# Interface variants of a minibinder against bacterial S-adenosylmethionine decarboxylase proenzyme

The target is bacterial S-adenosylmethionine decarboxylase proenzyme.

Target sequence: MRSLGHQIVADFYHCDGSTLSDVDFVTDAMLEAARRANCTIVTQTFHHFSPYGVSGAVIVAESHLAIHTWPEYGYAAVDVFTCGDIIQPEDALNYLKEAFGAGQVSTMEMKRGQVDMMGVPAHELRVKPALCA

Starting binder sequence: SGRERMVAAKAILIRLMHDHARMYLAAIVEREGRDPAILDEFERSRNEFFDNLERQIAGLGSDDLRQLLRDLRRDAQERLAAVRAS

Backbone model:
Amino acid sequence: MRSLGHQIVADFYHCDGSTLSDVDFVTDAMLEAARRANCTIVTQTFHHFSPYGVSGAVIVAESHLAIHTWPEYGYAAVDVFTCGDIIQPEDALNYLKEAFGAGQVSTMEMKRGQVDMMGVPAHELRVKPALCA
Amino acid sequence: SGRERMVAAKAILIRLMHDHARMYLAAIVEREGRDPAILDEFERSRNEFFDNLERQIAGLGSDDLRQLLRDLRRDAQERLAAVRAS
């Protein structure tokens, strides 16, 4: 099925809480995950939103990876949003599972802007972000 | 251009991270209610976040990014004030 983009939502459970509260560790893990997915990193920002967890994102050429952590629950939410092909997204997610020591990972994929559902004028195609270009 | 690509990427980052900050505020309210000490700590952390983003974009020379950051900082301030008042 053809679509304008894909979103993979991954929930990481039973993680090591000390790693999830460490902004430097989370940053390094997310950058390595992007490299394992064969992404070219454009920029990134990560921040510890005290008193809770870390949030951040890595912008790659056609996509981004984002994370939110709740160390107090041993939980991390990771998004992979792409306007094109991230060649090996499972390599990124498998790395993060090991890096955070997650006991379980649950994933869901959503295809966005399905082309056959757009039999009407493609207004959204004309306004799609320049970042994907 | 490389500058234009970086400006676009920073705009995406700024919007994503603003949404992240809103989500944590909602989680604080759900879990902790309106405990002033916790809201004060969150406010300090959020202000550091905006200050860091401001430094990251300073060399790009983009009025659009500076305006975006000002708008999102104002929105964040208004949302926290509404939480404190409710």

All structures and binding outcomes described here are computational predictions, and none has been measured.

## Binder helices along the target's strands

The first variant combines R46L and N52Y in binder helix 2, where Arg46 only grazes target Phe49 and Asn52 grazes target His47. The double substitution is predicted to be about neutral for affinity, so the starting sequence remains the working design. Leu46 stays at the margin, while Tyr52 rests against target Thr45. Binder Ile38 gains contact with target Pro51, but binder Gln56 loses its hydrogen bond to Thr45, so the changes may cancel.

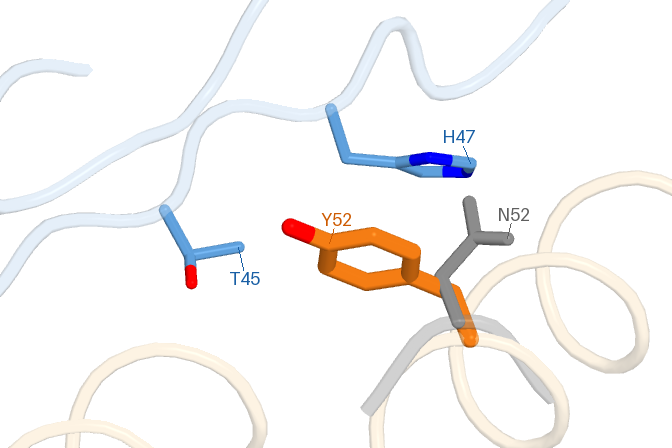
N52Y near target Thr45 and His47, with the old side chain in gray, the new one in orange and target residues in blue. Each close-up shows one of several predicted models, with close polar atoms joined by dashes; the text counts only contacts that most of the models share.

L16N and L53S replace binder leucines that lie against target His64 and skim target Thr45, respectively. For this pair, the computed binding verdict is strongly unfavorable, and neither swap is kept. No reliable bound arrangement emerges. Polar side chains may weaken the hydrophobic binding face or the packing between the binder's helices.

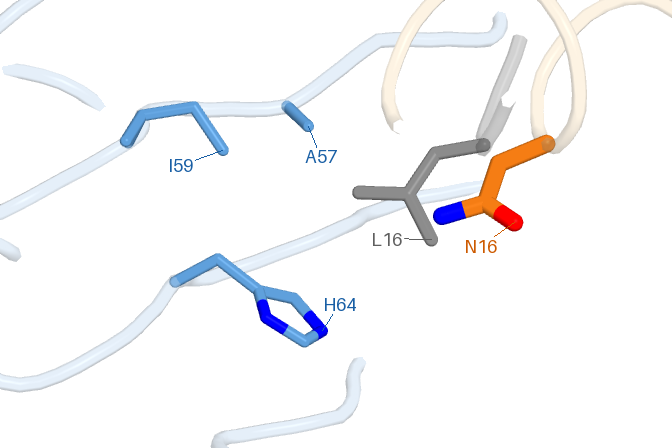
L16N with target Ala57, Ile59 and His64.

L13S is paired with N52F. Leu13, in binder helix 1, spreads across target Thr43, Gln44, Thr45, Ala57 and Ile59, whereas binder Asn52 hardly reaches target His47. For this variant, predicted affinity declines sharply, and the working design stands. The binder cannot be placed with confidence. Serine is probably too small and polar to cover the leucine's patch, although N52F may contribute.

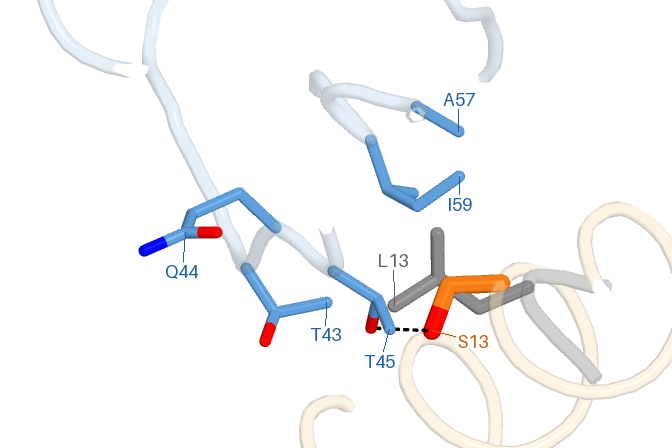
L13S with target Thr43, Gln44, Thr45, Ala57 and Ile59.

L16T and F49K alter both helices: binder Leu16 contacts target His64, and binder Phe49 lies against His47 and the target's own Phe49. With both swaps present, the binder's hold is expected to loosen greatly, and the pair is set aside. There is no dependable model of the complex, but placing a charged lysine among aromatic rings is a plausible cost.

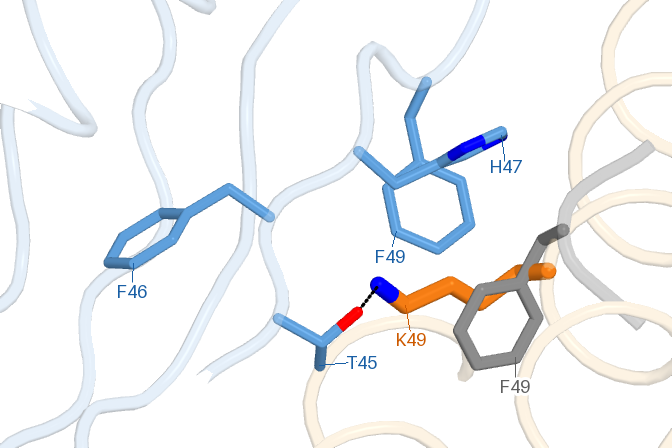
Binder swap F49K with target Thr45, Phe46, His47 and Phe49.

M17K and Y24A both fall in helix 1. Met17 covers target Phe49, Ser55 and Gly56. Tyr24 sits among target Phe49, Tyr52, Gly53 and Trp70, hydrogen bonding to Ser55 and the backbone of Val54 and Thr69. The substitutions greatly reduce predicted affinity and are dropped. No trustworthy binding mode is found. Burying a lysine, removing the tyrosine's ring and hydroxyl, or both could be responsible.

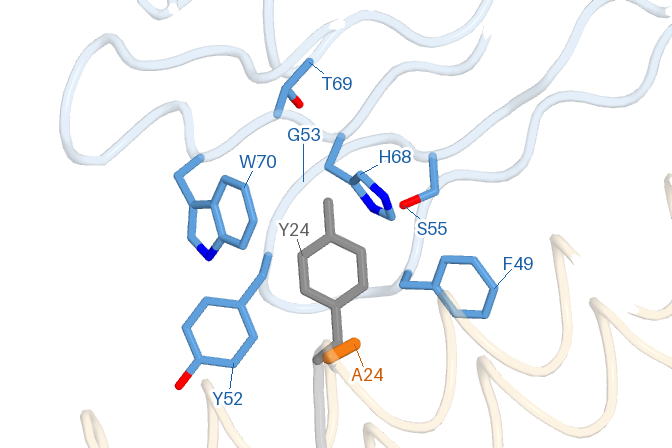
Y24A, laid onto the earlier design's pose, with target Phe49, Tyr52, Gly53, Ser55, His68, Thr69 and Trp70.

M6Y accompanies S45G. Binder Met6 touches target Val42 and Thr43. Ser45, in helix 2, nestles against target Phe49 and Ser50 and hydrogen bonds to His47 and the backbone of His48 and Ser50. Here the modelled verdict is strongly unfavorable, and neither swap is retained. The binder's placement is uncertain. Glycine lacks the serine hydroxyl and tends to destabilize helices, which may explain the loss, though the bulkier Tyr6 cannot be excluded.

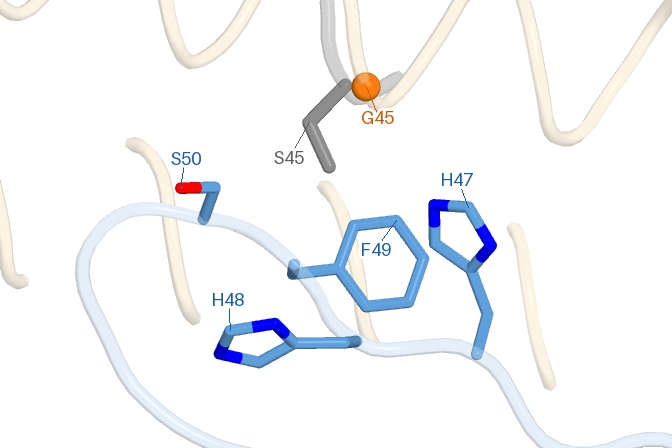
S45G with target His47, His48, Phe49 and Ser50.

A21M enlarges a binder alanine that abuts target Phe49, while F42H replaces a helix 2 ring that brushes target Phe49, Ser50 and Pro51. For this variant, computed affinity falls steeply, leaving the working design unchanged. Modelling yields no convincing complex, so crowding by methionine and the greater polarity of histidine remain only possible explanations.

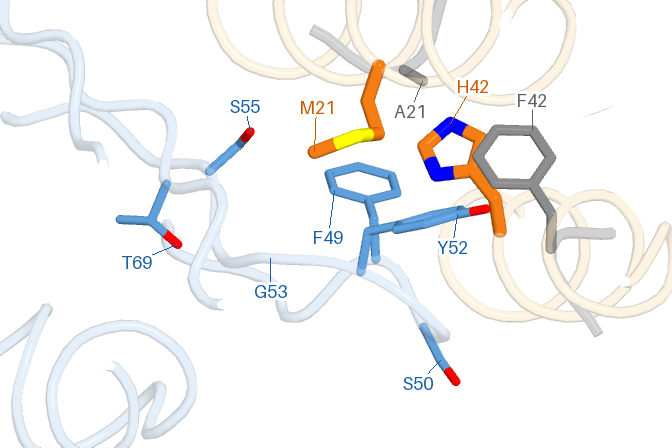
A21M and F42H, laid onto the earlier design's pose, with target Phe49, Ser50, Tyr52, Gly53, Ser55 and Thr69.

## The middle of helix 1

L13I and H20G change the binder leucine spanning target Thr43 to Thr45, Ala57 and Ile59, and the histidine resting on target Ser55. Provided both are present, the binder's hold is predicted to tighten, and this variant becomes the working design. Ile13 keeps the leucine's partners except Ala57, and Gly20 only skims target Ser55 and His68. Binder Met17 shifts from target Phe49 to Phe46 and His47, binder Tyr24 adds packing against target Thr69, and binder Leu16 eases away from target His64. Removing the histidine may let the helix settle differently, but neither swap is tested alone.

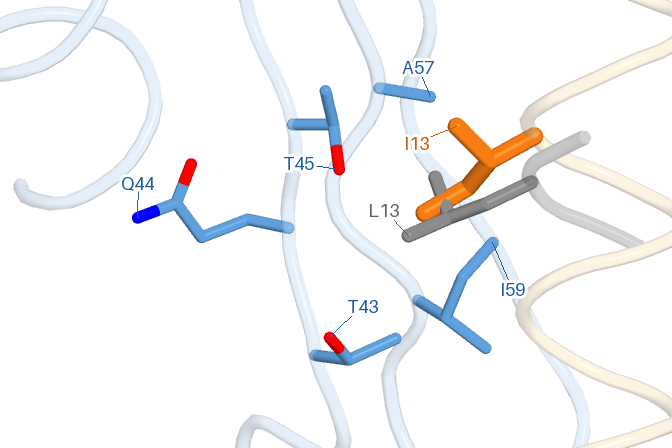
L13I with target Thr43, Gln44, Thr45, Ala57 and Ile59.

L16I replaces a binder leucine that now makes only glancing contact with target Ala57, His64, Ala66 and His68. The substitution greatly enhances predicted affinity and joins the working design. Ile16 fits against Ala57 and Ala66, and binder Ile12 gains contact with His64. The two side chains are alike in size and hydrophobicity, so shape is the likely cause: branching nearer the backbone seems to fill the space over the small target alanines.

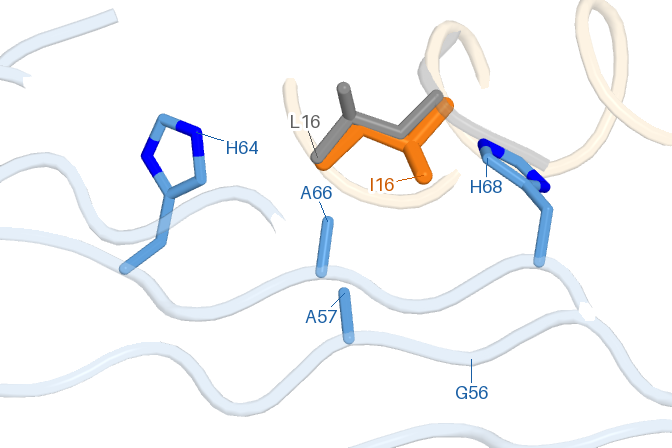
L16I with target Gly56, Ala57, His64, Ala66 and His68.

## The target's Phe49 loop and adjoining strands

F42D replaces a binder phenylalanine that, in the working design, leans on target Phe49. Looking at F42D, the predicted binding verdict is strongly unfavorable, and Phe42 stays. Asp42 merely brushes target Ser50, and binder Arg5 and Arg31 lose their respective contacts with target Val42 and Tyr52. A short, charged side chain is probably a poor cover for the target's aromatic ring.

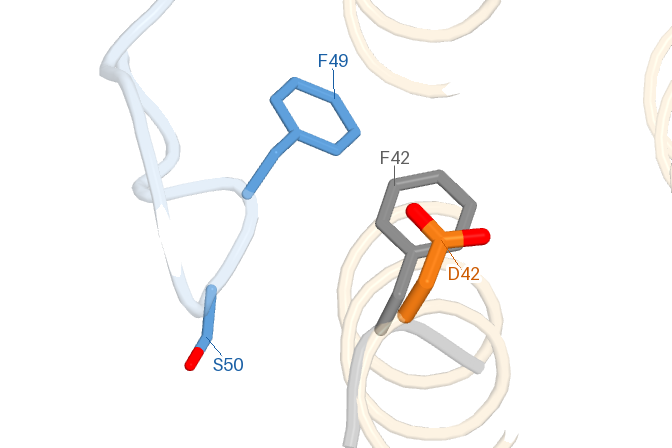
F42D with target Phe49 and Ser50.

Y24L exchanges the binder tyrosine that contacts target Phe49, Gly53, Val54, Thr69 and Trp70 and hydrogen bonds to Ser55 and the Val54 and Thr69 backbone. For this variant, modelled affinity declines sharply, and the swap is discarded. Leu24 reaches only Phe49 and Gly53 and forms none of those hydrogen bonds. The site appears to need reach and a polar tip as well as nonpolar bulk.

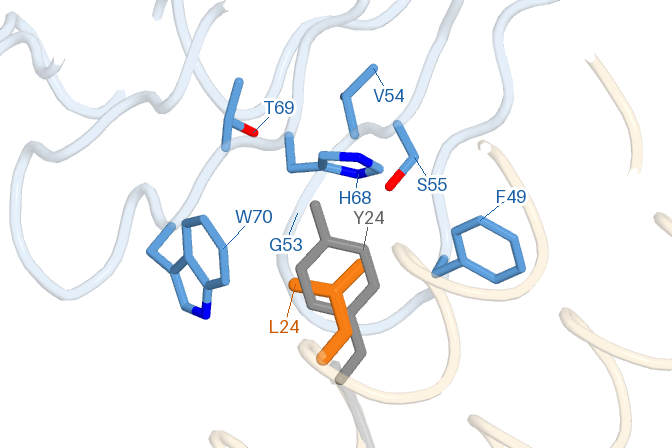
Y24L with target Phe49, Gly53, Val54, Ser55, His68, Thr69 and Trp70.

I16L is combined with I28F. Binder Ile16 sits over target Ala57 and Ala66, and binder Ile28 touches target Tyr52. With these swaps, the hold on the target is expected to loosen, so both isoleucines stay. Leu16 meets target His64 in place of the alanines, while Phe28 still contacts Tyr52, which gains binder Tyr24 as a neighbor and loses binder Arg31. The result fits the earlier preference for isoleucine at position 16, although the share due to I28F is unknown.

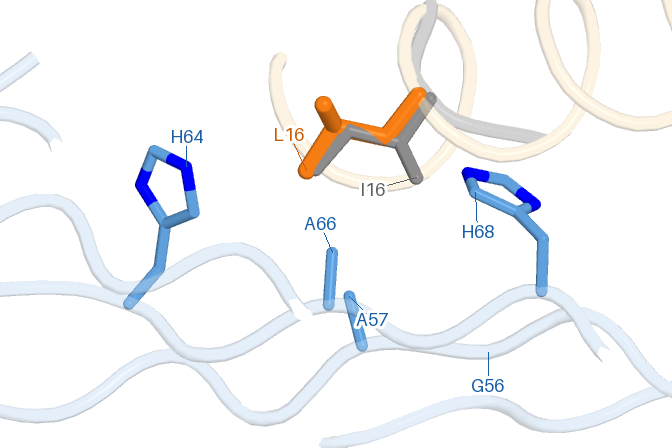
I16L with target Gly56, Ala57, His64, Ala66 and His68.

I13Y and Y24R replace binder Ile13, which lies on target Gln44, Thr45 and Ile59, and binder Tyr24, with its packing and hydrogen bonds between target Phe49 and Trp70. Together they greatly reduce predicted affinity, and the variant is not adopted. Tyr13 adds target Thr43. Arg24 keeps the tyrosine's hydrogen-bond partners but no longer packs against target Thr69 or Trp70. Binder Lys10 loses its hydrogen bond to Thr43, and binder Arg5 and Ile28 part from target Val42 and Tyr52. Accommodating both new side chains may disturb the seating of helix 1.

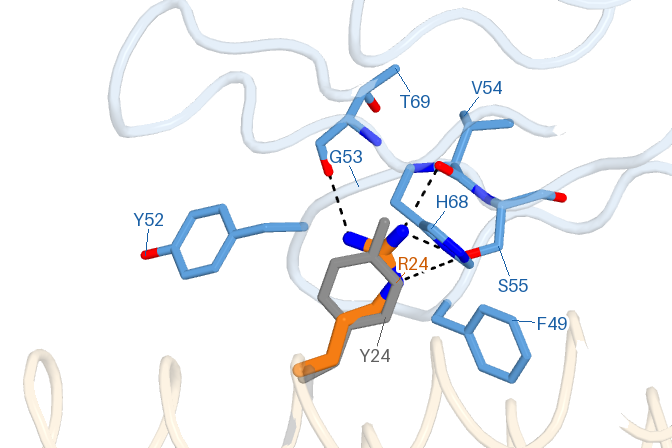
Y24R with target Phe49, Tyr52, Gly53, Val54, Ser55, His68 and Thr69.

Y24I puts a branched aliphatic residue in place of the binder tyrosine that reaches target Trp70 and bonds to Val54, Ser55 and Thr69. The computed verdict on Y24I is strongly unfavorable, and the working design is unchanged. Like leucine, Ile24 contacts only target Phe49 and Gly53; binder Gln56 also loses its hydrogen bond to target Thr45. Again, a shorter, nonpolar side chain seems unable to satisfy this site.

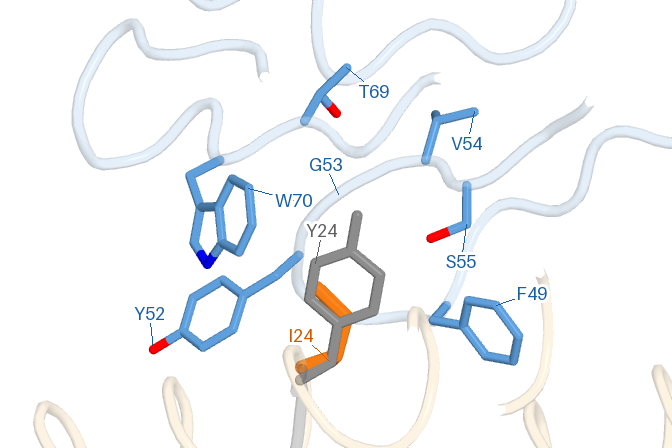
Y24I with target Phe49, Tyr52, Gly53, Val54, Ser55, Thr69 and Trp70.

A9L and R31P lie toward opposite ends of helix 1, where Ala9 meets target Ile59 and Arg31 meets target Tyr52 and Glu72. For this variant, predicted affinity declines, and neither swap is kept. Leu9 still touches Ile59, but binder Ile12 loses target Ile59 and His64, and Pro31 has no lasting target contact. New contacts elsewhere with target Tyr52 and Trp70 apparently do not compensate. Leucine may displace its neighbor, and proline may distort the helix.

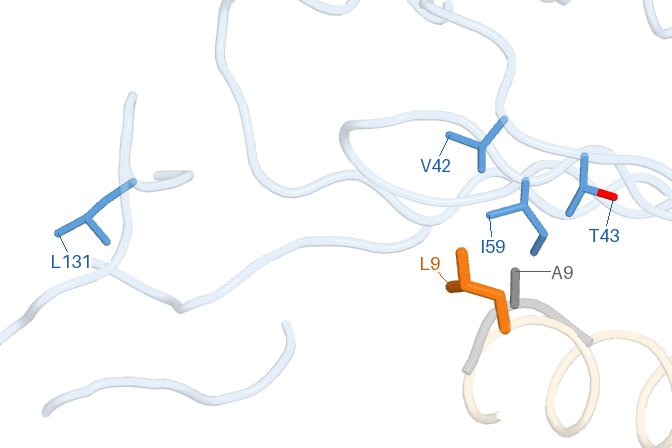
A9L with target Val42, Thr43, Ile59 and Leu131.

S45D changes the binder serine that fits against target Phe49 and Ser50 and hydrogen bonds to His47 and the His48 and Ser50 backbone. With S45D present, the binder's hold is predicted to loosen greatly, so Ser45 stays. Asp45 retains only a hydrogen bond to His47, and helix 1 loses contacts with target Thr43, Gln44 and Phe46. The loop probably favors a compact hydroxyl that both donates and accepts hydrogen bonds, whereas a carboxylate only accepts them.

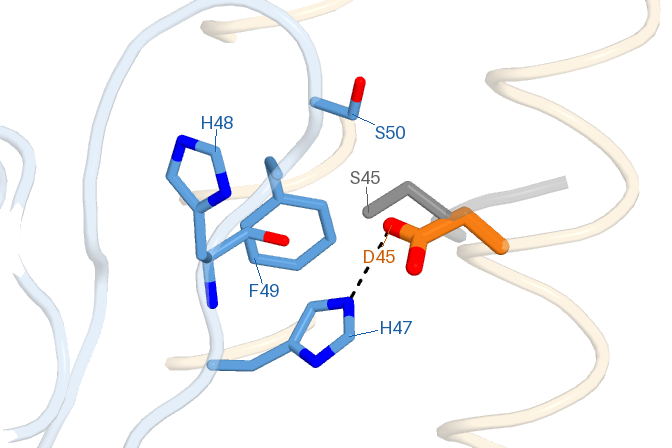
S45D with target His47, His48, Phe49 and Ser50.

Y24R is next paired with F49L. Binder Tyr24 bridges target Phe49 and Trp70 while bonding to Val54, Ser55 and Thr69, and binder Phe49 rests on target His47 and Phe49. The substitutions enhance predicted affinity, and both enter the working design. Leu49 keeps the phenylalanine's partners. Arg24 lies along target Phe49 and Tyr52, hydrogen bonds to the Tyr52 and Thr69 backbone, and forms a salt bridge with target Glu72. That bridge is absent when Y24R accompanies I13Y and may help explain the different outcome, but the gain could also come from F49L.

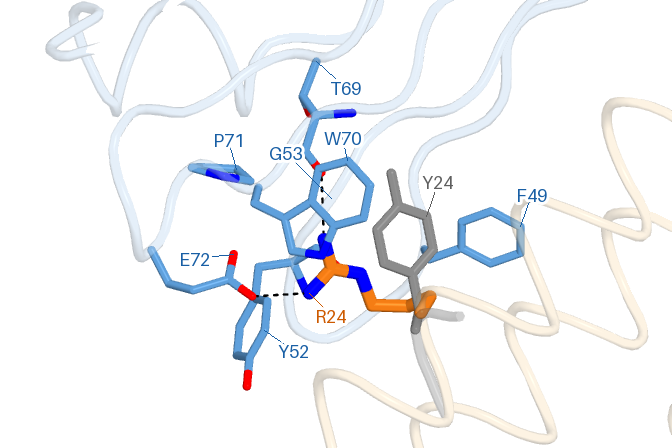
Y24R with target Phe49, Tyr52, Gly53, Thr69, Trp70, Pro71 and Glu72.

I12S and S45Y replace binder Ile12, which contacts target Ile59 and His64, and binder Ser45, which bonds to target His47, His48 and Ser50. For this pair, the modelled verdict is strongly unfavorable, and both are dropped. Ser12 scarcely reaches Ile59. Tyr45 keeps its backbone bond to His47 and touches Ser50, but the serine's side-chain bonds disappear. Binder Arg24 also trades its salt bridge with target Glu72 for a hydrogen bond to Ser55. Lost hydrophobic cover and a disrupted fit at the loop could both contribute.

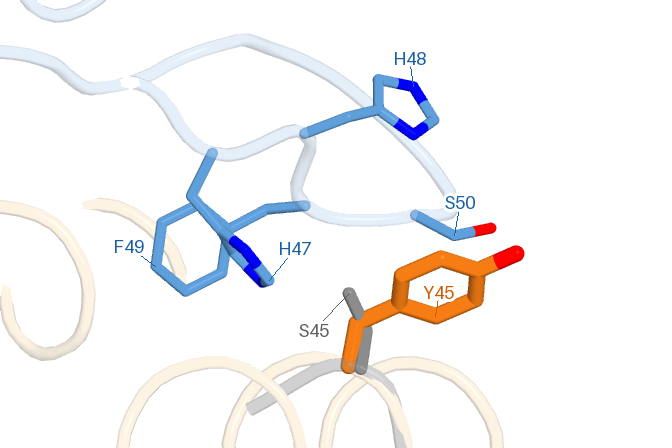
S45Y with target His47, His48, Phe49 and Ser50.

I13Y is combined with E32W. Binder Ile13 contacts target Gln44, Thr45 and Ile59, and binder Glu32 hydrogen bonds to target Tyr52. For this variant, predicted affinity holds roughly steady, and the working design is retained. Tyr13 adds target Thr43, and Trp32 replaces the hydrogen bond with packing against target Pro51 and Tyr52. Binder Met6 and Met17 gain target Val42 and Phe46, respectively. The contacts do not explain why this extra packing brings no benefit.

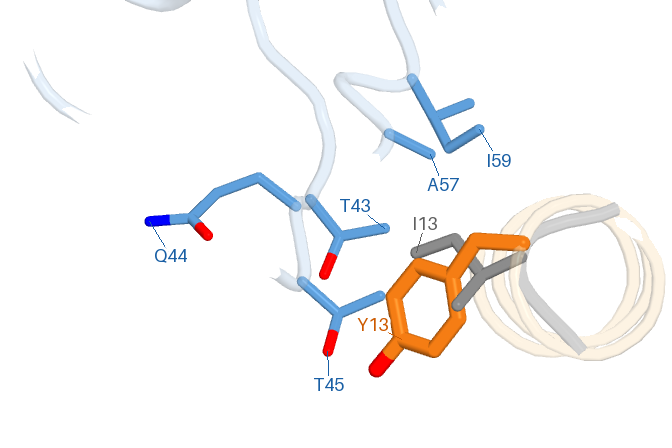
I13Y with target Thr43, Gln44, Thr45, Ala57 and Ile59.

## The interface as a whole

The best design overall carries L13I, L16I, H20G, Y24R and F49L, and is predicted to bind far better than the starting design, with a confidently modelled interface.

Final binder sequence: SGRERMVAAKAIIIRIMHDGARMRLAAIVEREGRDPAILDEFERSRNELFDNLERQIAGLGSDDLRQLLRDLRRDAQERLAAVRAS

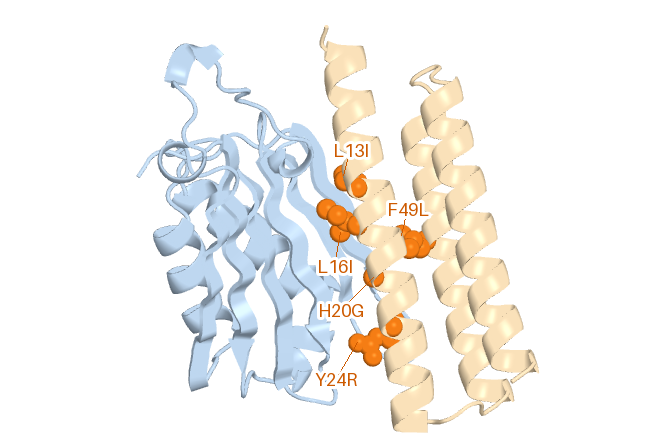
The whole final complex, with the target in pale blue, the binder in pale orange and side chains that differ from the start as orange spheres.

Along the target's strands, the predictions favor a well-fitted hydrophobic face built from binder Ala9, Ile12, Ile13, Ile16 and Met17. The clearest preference is for isoleucine over leucine at position 16, opposite target Ala57 and Ala66. Glycine at binder position 20 is favored in combination with Ile13.

Around the target's loops, they favor a long, hydrogen-bonding side chain at binder position 24: tyrosine, or arginine in a setting where it reaches target Glu72, as it does alongside binder Leu49. Helix 2 does best with serine at position 45 to engage target His47 and the adjoining backbone, phenylalanine at 42, and a hydrophobic residue at 49.

The predictions argue most directly against leucine or isoleucine at binder position 24 and aspartate at 42 or 45. Paired swaps also caution, less conclusively, against small polar or charged residues on the hydrophobic face, glycine or tyrosine at 45, added bulk at 9 or 21, and proline at 31. Variants with new aromatic residues at binder positions 28, 32 or 52 show no predicted gain, suggesting that fit matters more to this target than added bulk.